Researcher: The target is small ribosomal subunit protein bS20 from unclassified Candidatus Dependentiae: MANTKSAKKNIRKSEQRRLVNASRRTAVKTSIKKVNVALEAGATKEVAEQLLRTVSAELGRAKSKGTIHRNAAARRMSRLAKKVAGAYATK

The starting binder is a nanobody, numbered sequentially along its chain: EVQLQESGGGLVQAGGSLRLSCAASGSISTIYMTGWYRQAPGKQREVVAVIFDDGLTAYVDSVKGRFTISRDNAKNTVYLQMNSLKPEDTAVYYCNVRVDSDTSKGEWGKGTLVTVSS

The two are predicted to dock like this:
């Protein structure tokens, strides 16, 4: 009977982890979308960089909790930072 | 569709304050971002401040520290509190929204005129 009680606990923990990971993935997606929408809305460089800091925080949280591999987090951040830099590069 | 109604403009002396309102109706649960924009005579319409559905805000540098965008969810209304107004802030102010899953853009209303005299 110990295995049955332990198995029920493990199923509940696994389901809770799945829900939390989905929420973290959504938070990352949402923060990235804010940067893109702000760029389309003509935000200043300082506004875009403020939103980038939010993306960095969400990716860092997702990485430390195992939701996203660190290489994927770095790649997403690098691409987004280049996009923001390009939007405000020279004239 | 989302319908917007701006109000709160008027004539004010430099250093004064005004609060603009943008009341939303219709498919408001689809709104991702609400923005205040302004158009001065002879200039292009420009973004002033934005607020996202989770409450995150962002401002253009020229109004940062003087203007505050906020939302009252119970009234489905977004506000722009404008303090320390300058003659350069004189413009017609518009609100507009971006929806998460729709490529259509909201209609621009008539706006609300803000005149700041020196």
């Amino acid at each position: 009977m110990a295995n049955t009680k332990s198995a029920k606990k493990n199923i509940r923990k696994s389901e809770q982890r799945r829900l939390v990971n989905a929420s973290r993935r959504t938070a990352v997606k949402t923060s990235i979308k804010k940067v893109n929408v702000a760029l389309e809305a003509g935000a200043t460089k300082e506004v875009a960089e403020q939103l980038l800091r939010t993306v960095s925080a969400e990716l860092g949280r997702a990485k430390s909790k195992g939701t996203i591999h660190r290489n994927a987090a770095a790649r997403r951040m690098s691409r987004l930072a280049k996009k923001v830099a390009g939007a405000y590069a020279t004239k | 569709e989302v319908q917007l109604q701006e109000s709160g403009g008027g004539l004010v002396q430099a250093g004064g304050s005004l609060r603009l309102s943008c009341a939303a109706s219709g498919s408001i649960s689809t709104i991702y971002m609400t923005g205040w924009y302004r158009q001065a005579p002879g200039k292009q319409r420009e973004v002033v401040a934005v607020i996202f559905d989770d409450g995150l805000t962002a401002y253009v540098d020229s109004v940062k520290g003087r203007f505050t965008i906020s939302r009252d969810n119970a009234k489905n209304t977004v506000y722009l509190q404008m303090n320390s107004l300058k003659p350069e802030d004189t413009a017609v102010y518009y609100c507009n929204v971006r929806v998460d899953s729709d490529t259509s853009k909201g209609e621009w209303g008539k706006g609300t005129l803000v005149t700041v005299s020196s």

Where does it sit?

Modeller: On a largely helical patch. The binder's Y32, M33 and R98 gather around target V37. Its F52 lies against target K34 and L51, L56 also meets K34, and D54 forms a salt bridge with that lysine. In the binder's framework, V60 rests on target T44, and D61 sits near the like-charged target E46. Every structure and binding effect we discuss is a computed prediction, not a measurement.

Researcher: If the binder carried D100->E, would its predicted binding get stronger?

Modeller: Yes, it would. Neither acid holds a steady target contact from this CDR3 position, although binder T103 now reaches target V37. The longer side chain may help indirectly, but the contacts don't show how. This mutant becomes the working design.

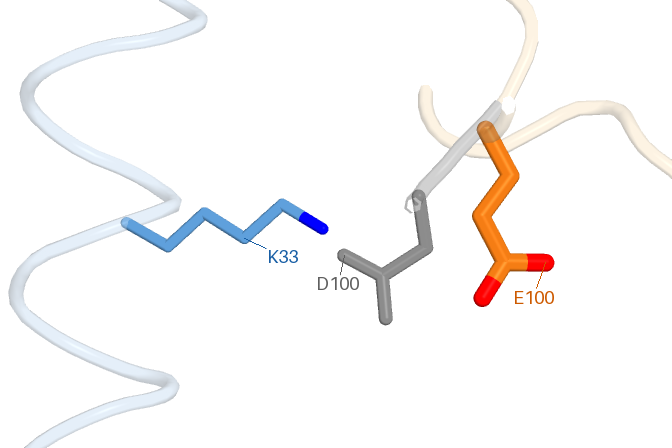
D100->E near target K33, with the old side chain gray, the new one orange and target residues blue. Dashes in these pictures mark polar contacts in a single prediction; a bond that most other predictions lack is treated as absent in the text.

Researcher: What happens to predicted affinity with V50->S?

Modeller: It falls sharply. The binder's V50, in CDR2, only grazes target V47, yet with serine the model finds no reliable pose. A small polar group may leave this greasy spot poorly filled, or fail to support the loop. The valine stays.

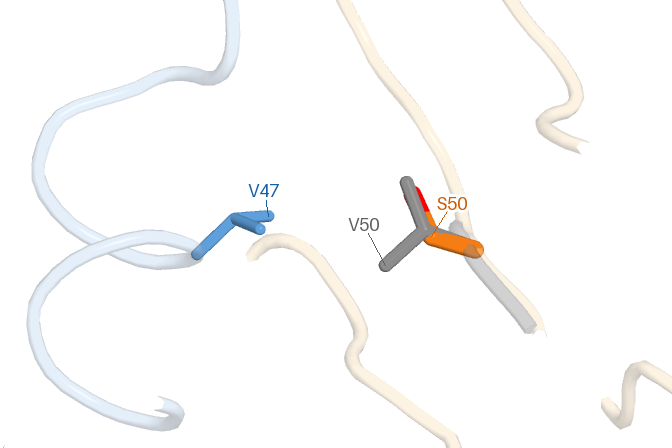
V50->S laid onto the earlier design's pose, beside target V47.

Researcher: Is the D54->Y mutant predicted to bind worse than the working design?

Modeller: Yes, far worse. The CDR2 aspartate pairs with target K34, and with tyrosine no dependable complex emerges. Trading that complementary charge for a bulky neutral ring is the likely cause, so D54 stays.

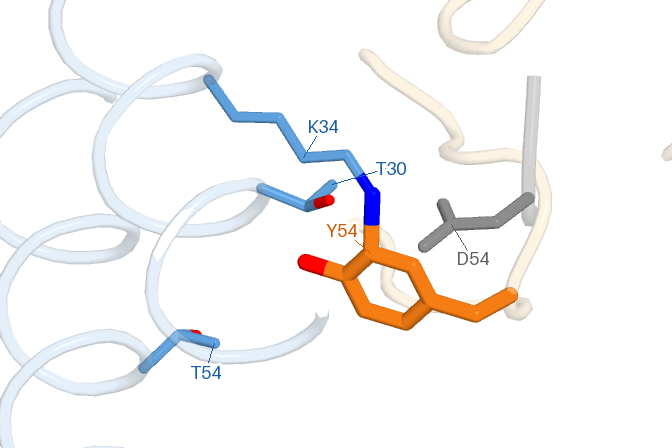
D54->Y with target T30, K34 and T54.

Researcher: Would D54->L/A58->R strengthen binding in the model?

Modeller: No, it would weaken greatly, with no trustworthy pose. Leucine cannot keep the salt bridge to target K34, and arginine may crowd the spot where the binder's small A58, also in CDR2, fits against target V47 and Q50. Either could be responsible, and both are dropped.

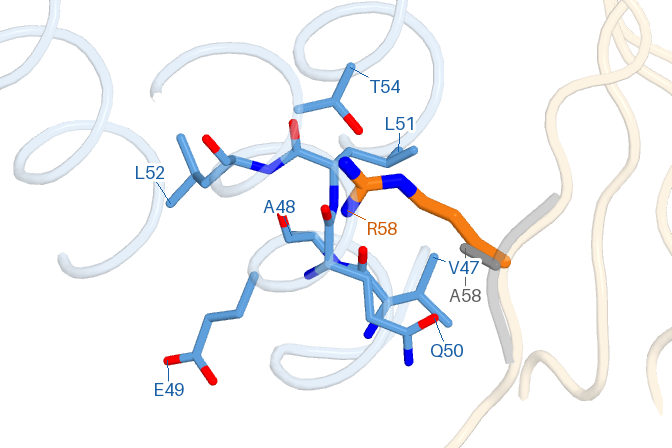
A58->R laid onto the earlier design's pose, among target residues including V47, Q50 and L51.

Researcher: How does predicted affinity respond to Y32->L?

Modeller: It holds steady. Leucine covers target K33 and V37 from CDR1 just as tyrosine does, suggesting that nonpolar contact is enough here without a ring or hydroxyl. New contacts elsewhere, including binder M33 with target A38, bring no clear benefit. The working design is unchanged.

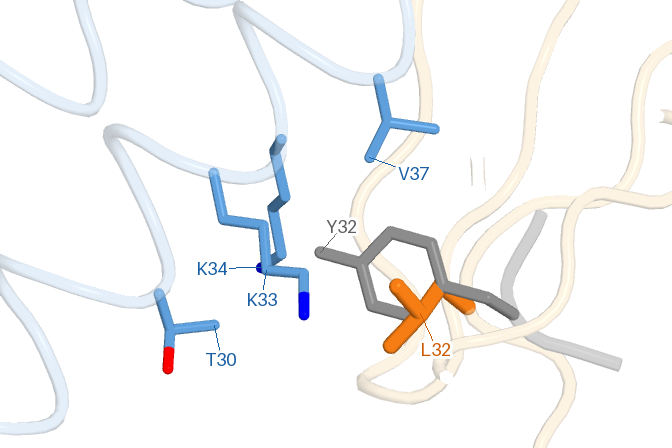
Y32->L with target T30, K33, K34 and V37.

Researcher: Does M33->F make a worse binder in the predictions?

Modeller: No, a better one. Methionine at this CDR1 position meets target V37, while phenylalanine spans both V37 and A41. A broad, rigid ring plausibly covers these small hydrophobic residues more fully. Binder V50 also settles against target V47, and binder F52 reaches target V37 as T103 leaves it. F33 joins the working design.

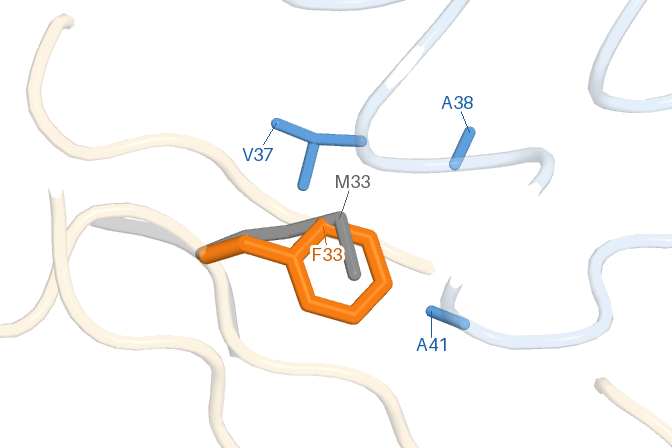
M33->F with target V37, A38 and A41.

Researcher: With F33->Q/Y59->L, would computed binding get stronger?

Modeller: No, it would become much weaker, and the binder has no convincing placement. Glutamine replaces the ring over target V37 and A41 with a polar amide. Binder Y59, in CDR2, hydrogen-bonds to target Q50 through its backbone, which leucine could also offer. I suspect position 33 more, though the pair doesn't separate them. Neither is kept.

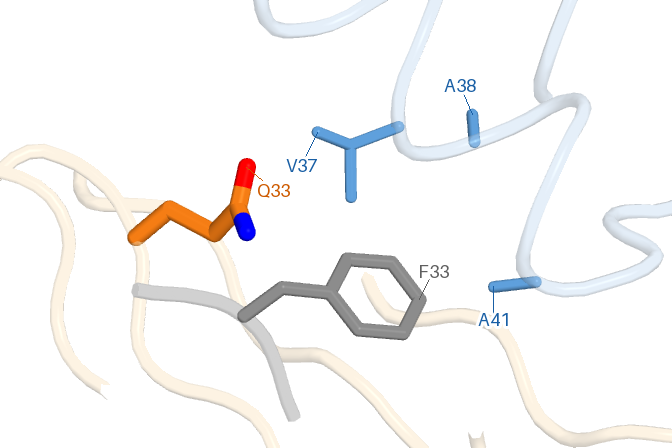
F33->Q with target V37, A38 and A41.

Researcher: Describe the effect of F33->S/V50->A on predicted affinity.

Modeller: It drops steeply. Serine only brushes target V37, and alanine leaves target V47 for a glancing contact with A41. The binder shifts: its D53 finds a salt bridge with target K34, but its Y37 loses a hydrogen bond to the target's A41 backbone, and its L56 and A58 come off target K34 and Q50. Shrinking both hydrophobic side chains probably undermines the fit. F33 and V50 remain.

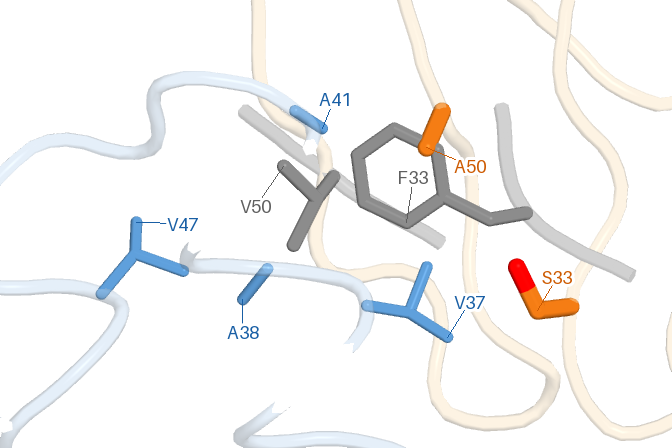
F33->S/V50->A with target V37, A38, A41 and V47.

Researcher: Is T30->S/Y32->F predicted to be worse than the working design?

Modeller: No, it is better. Binder position 30, in CDR1, has no lasting target contact either way. F32 keeps target K33 and V37 and adds K34; a ring without a hydroxyl may suit the lysines' hydrocarbon stems. Binder L56 gains target T54, and binder T103 returns to target V37 as F52 leaves it. The credit belongs to the pair, and both changes carry forward.

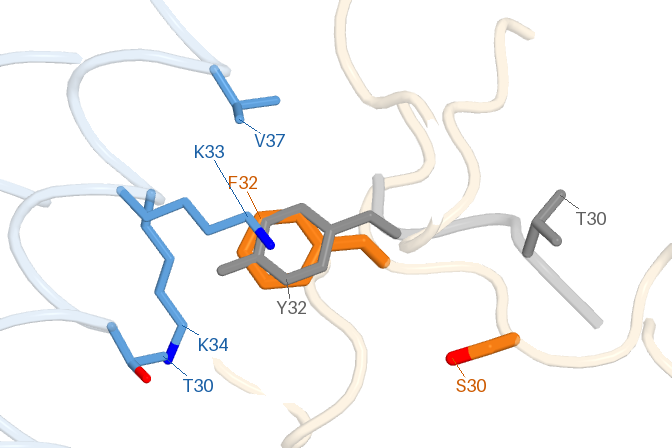
T30->S/Y32->F with target T30, K33, K34 and V37.

Researcher: Would G106->N tighten the modelled binding?

Modeller: No, it would stay about the same. Neither residue engages the target steadily from this CDR3 position, so the added amide seems to have nothing to work with. G106 stays.

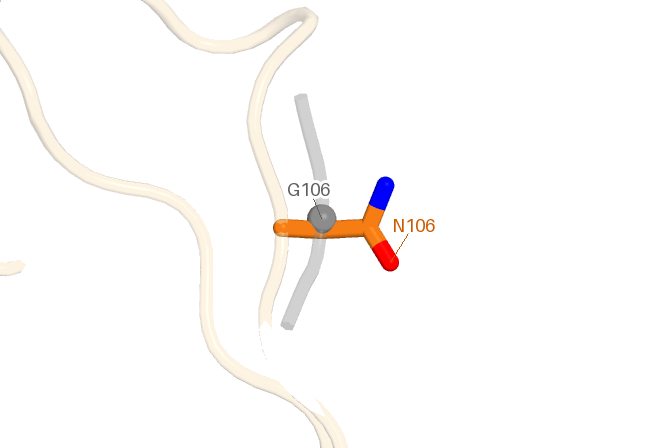
G106->N, with no target residue close enough to draw.

Researcher: What does F32->Y/F52->L do to predicted affinity?

Modeller: It falls a long way, and no reliable pose remains. Binder F32 lies across target K33, K34 and V37, while F52, in CDR2, covers target K34 and L51. Earlier designs dock with Y32, so losing the broad ring at 52 is the likelier problem, though that change is not isolated. Both phenylalanines stay.

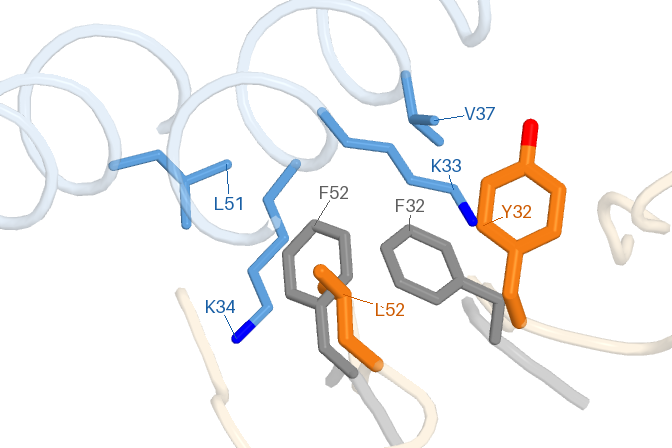
F32->Y/F52->L with target K33, K34, V37 and L51.

Researcher: Is the Y59->S mutant a worse binder by prediction?

Modeller: No, it is equivalent. Serine keeps the binder's backbone hydrogen bond to target Q50, so the ring appears dispensable. That adds to the suspicion on glutamine in F33->Q/Y59->L. With nothing gained, Y59 stays.

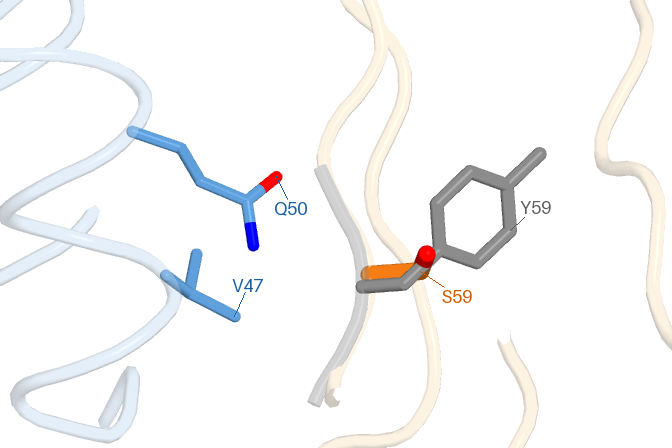
Y59->S with target V47 and Q50.

Researcher: If the binder carried F32->W/S104->T, would you expect stronger binding?

Modeller: No, the prediction is much weaker. Tryptophan keeps target K33 and V37 but loses K34, and threonine gives up the faint contact that S104, in CDR3, has with target E40. Binder L56 leaves target K34, binder R98 leaves target A41, and a salt bridge that binder E100 makes with target K33 in the working design breaks. The larger ring may displace its neighbours, but threonine could contribute. Both changes are dropped.

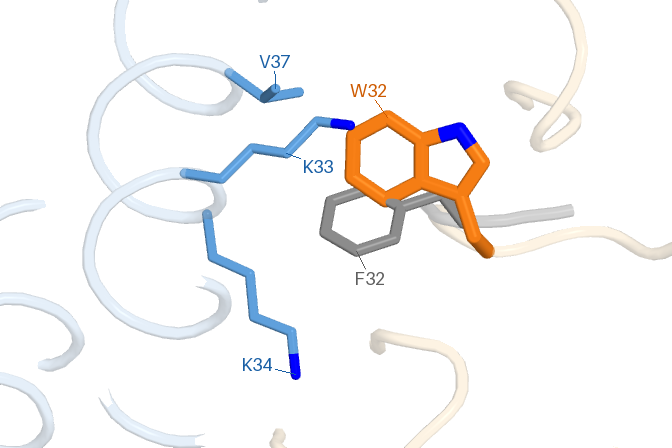
F32->W with target K33, K34 and V37.

Researcher: How does predicted affinity move with K105->W?

Modeller: It stays level. The CDR3 lysine has no steady partner, whereas tryptophan lies against target V37, E40 and A41. However, binder R98 moves from target A41 to V37, the binder's V47 loses target T44, and its L56 loses target T54. The gains and losses seem to cancel, so K105 stays.

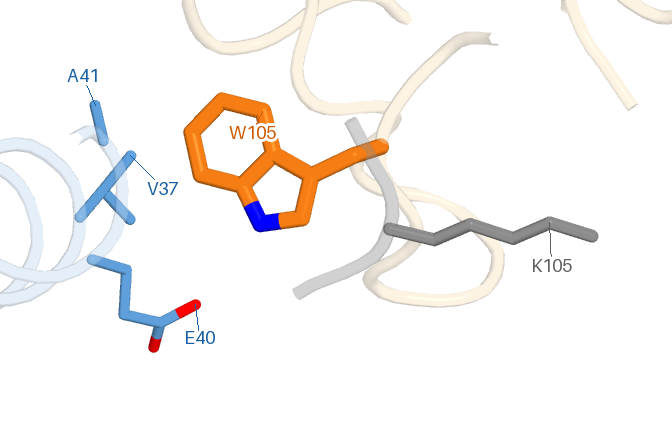
K105->W with target V37, E40 and A41.

Researcher: Is T34->K/S104->G worse than the working design in computed binding?

Modeller: Yes, it is worse. Binder position 34, in CDR1, has no steady target contact with either residue, and glycine removes only the light touch on target E40. Binder F33 gains target A38, but binder L56 loses target L51 and T54, and binder T103 loses target V37. The effect looks indirect, and the contacts don't identify which change causes it. Neither is kept.

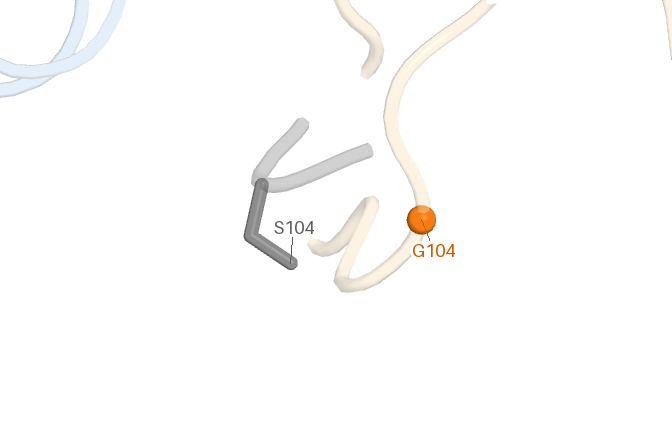
S104->G with the old binder laid onto the new pose and no target residue close enough to draw.

Researcher: Would L56->V give stronger predicted binding?

Modeller: No, it would be about the same. The CDR2 leucine reaches target K34, L51 and T54, while the shorter valine keeps only K34. Binder A58 picks up target L51, perhaps compensating. L56 stays.

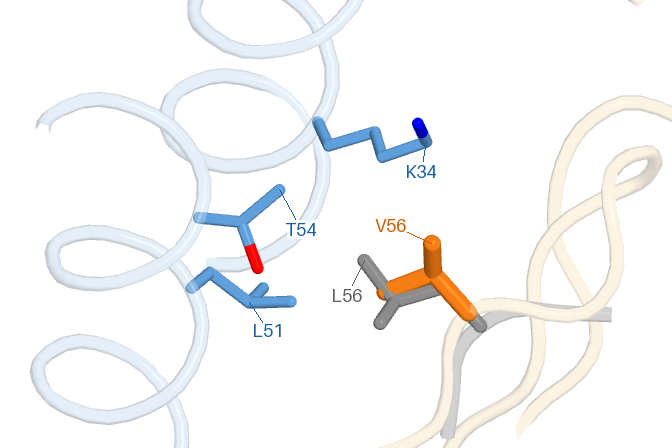
L56->V with target K34, L51 and T54.

Researcher: Which design comes out best overall?

Modeller: The one carrying T30->S/Y32->F/M33->F/D100->E: EVQLQESGGGLVQAGGSLRLSCAASGSISSIFFTGWYRQAPGKQREVVAVIFDDGLTAYVDSVKGRFTISRDNAKNTVYLQMNSLKPEDTAVYYCNVRVESDTSKGEWGKGTLVTVSS

It is predicted to bind far better than the starting design, with moderate confidence in the interface.

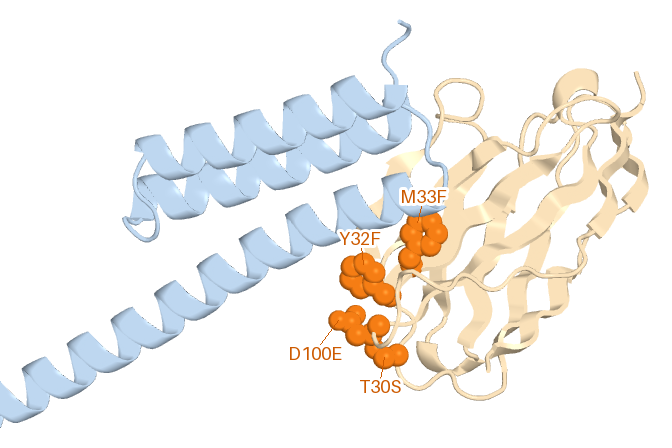
The whole final complex, with the target pale blue, the binder pale orange and side chains that differ from the start as orange spheres.

Researcher: So what does this target want from a binder?

Modeller: The predictions favor hydrophobic cover with complementary charges around it. Binder F33 spans target V37 and A41, F32 lies along target K33, K34 and V37, and F52 covers target K34 and L51. Binder V50 and the small A58 fit against target V47. For charge, binder D54 pairs with target K34, E100 with target K33, and R98 with target E40. Hydrogen bonds join binder Y37 to the target's A41 backbone and the binder's backbone at 59 to target Q50.

The predictions disfavor serine at binder position 50 and losing the acid at 54. They also argue against polar residues at 33, tryptophan at 32, leucine at 52 and arginine at 58, although each of those comes paired with another change. Binder positions 56, 59, 105 and 106 tolerate the single changes tried, and extra contact at 105 brings no predicted gain. Like charges remain between binder D61 and target E46, and between binder K64 and target R53; whether relieving them helps is untested.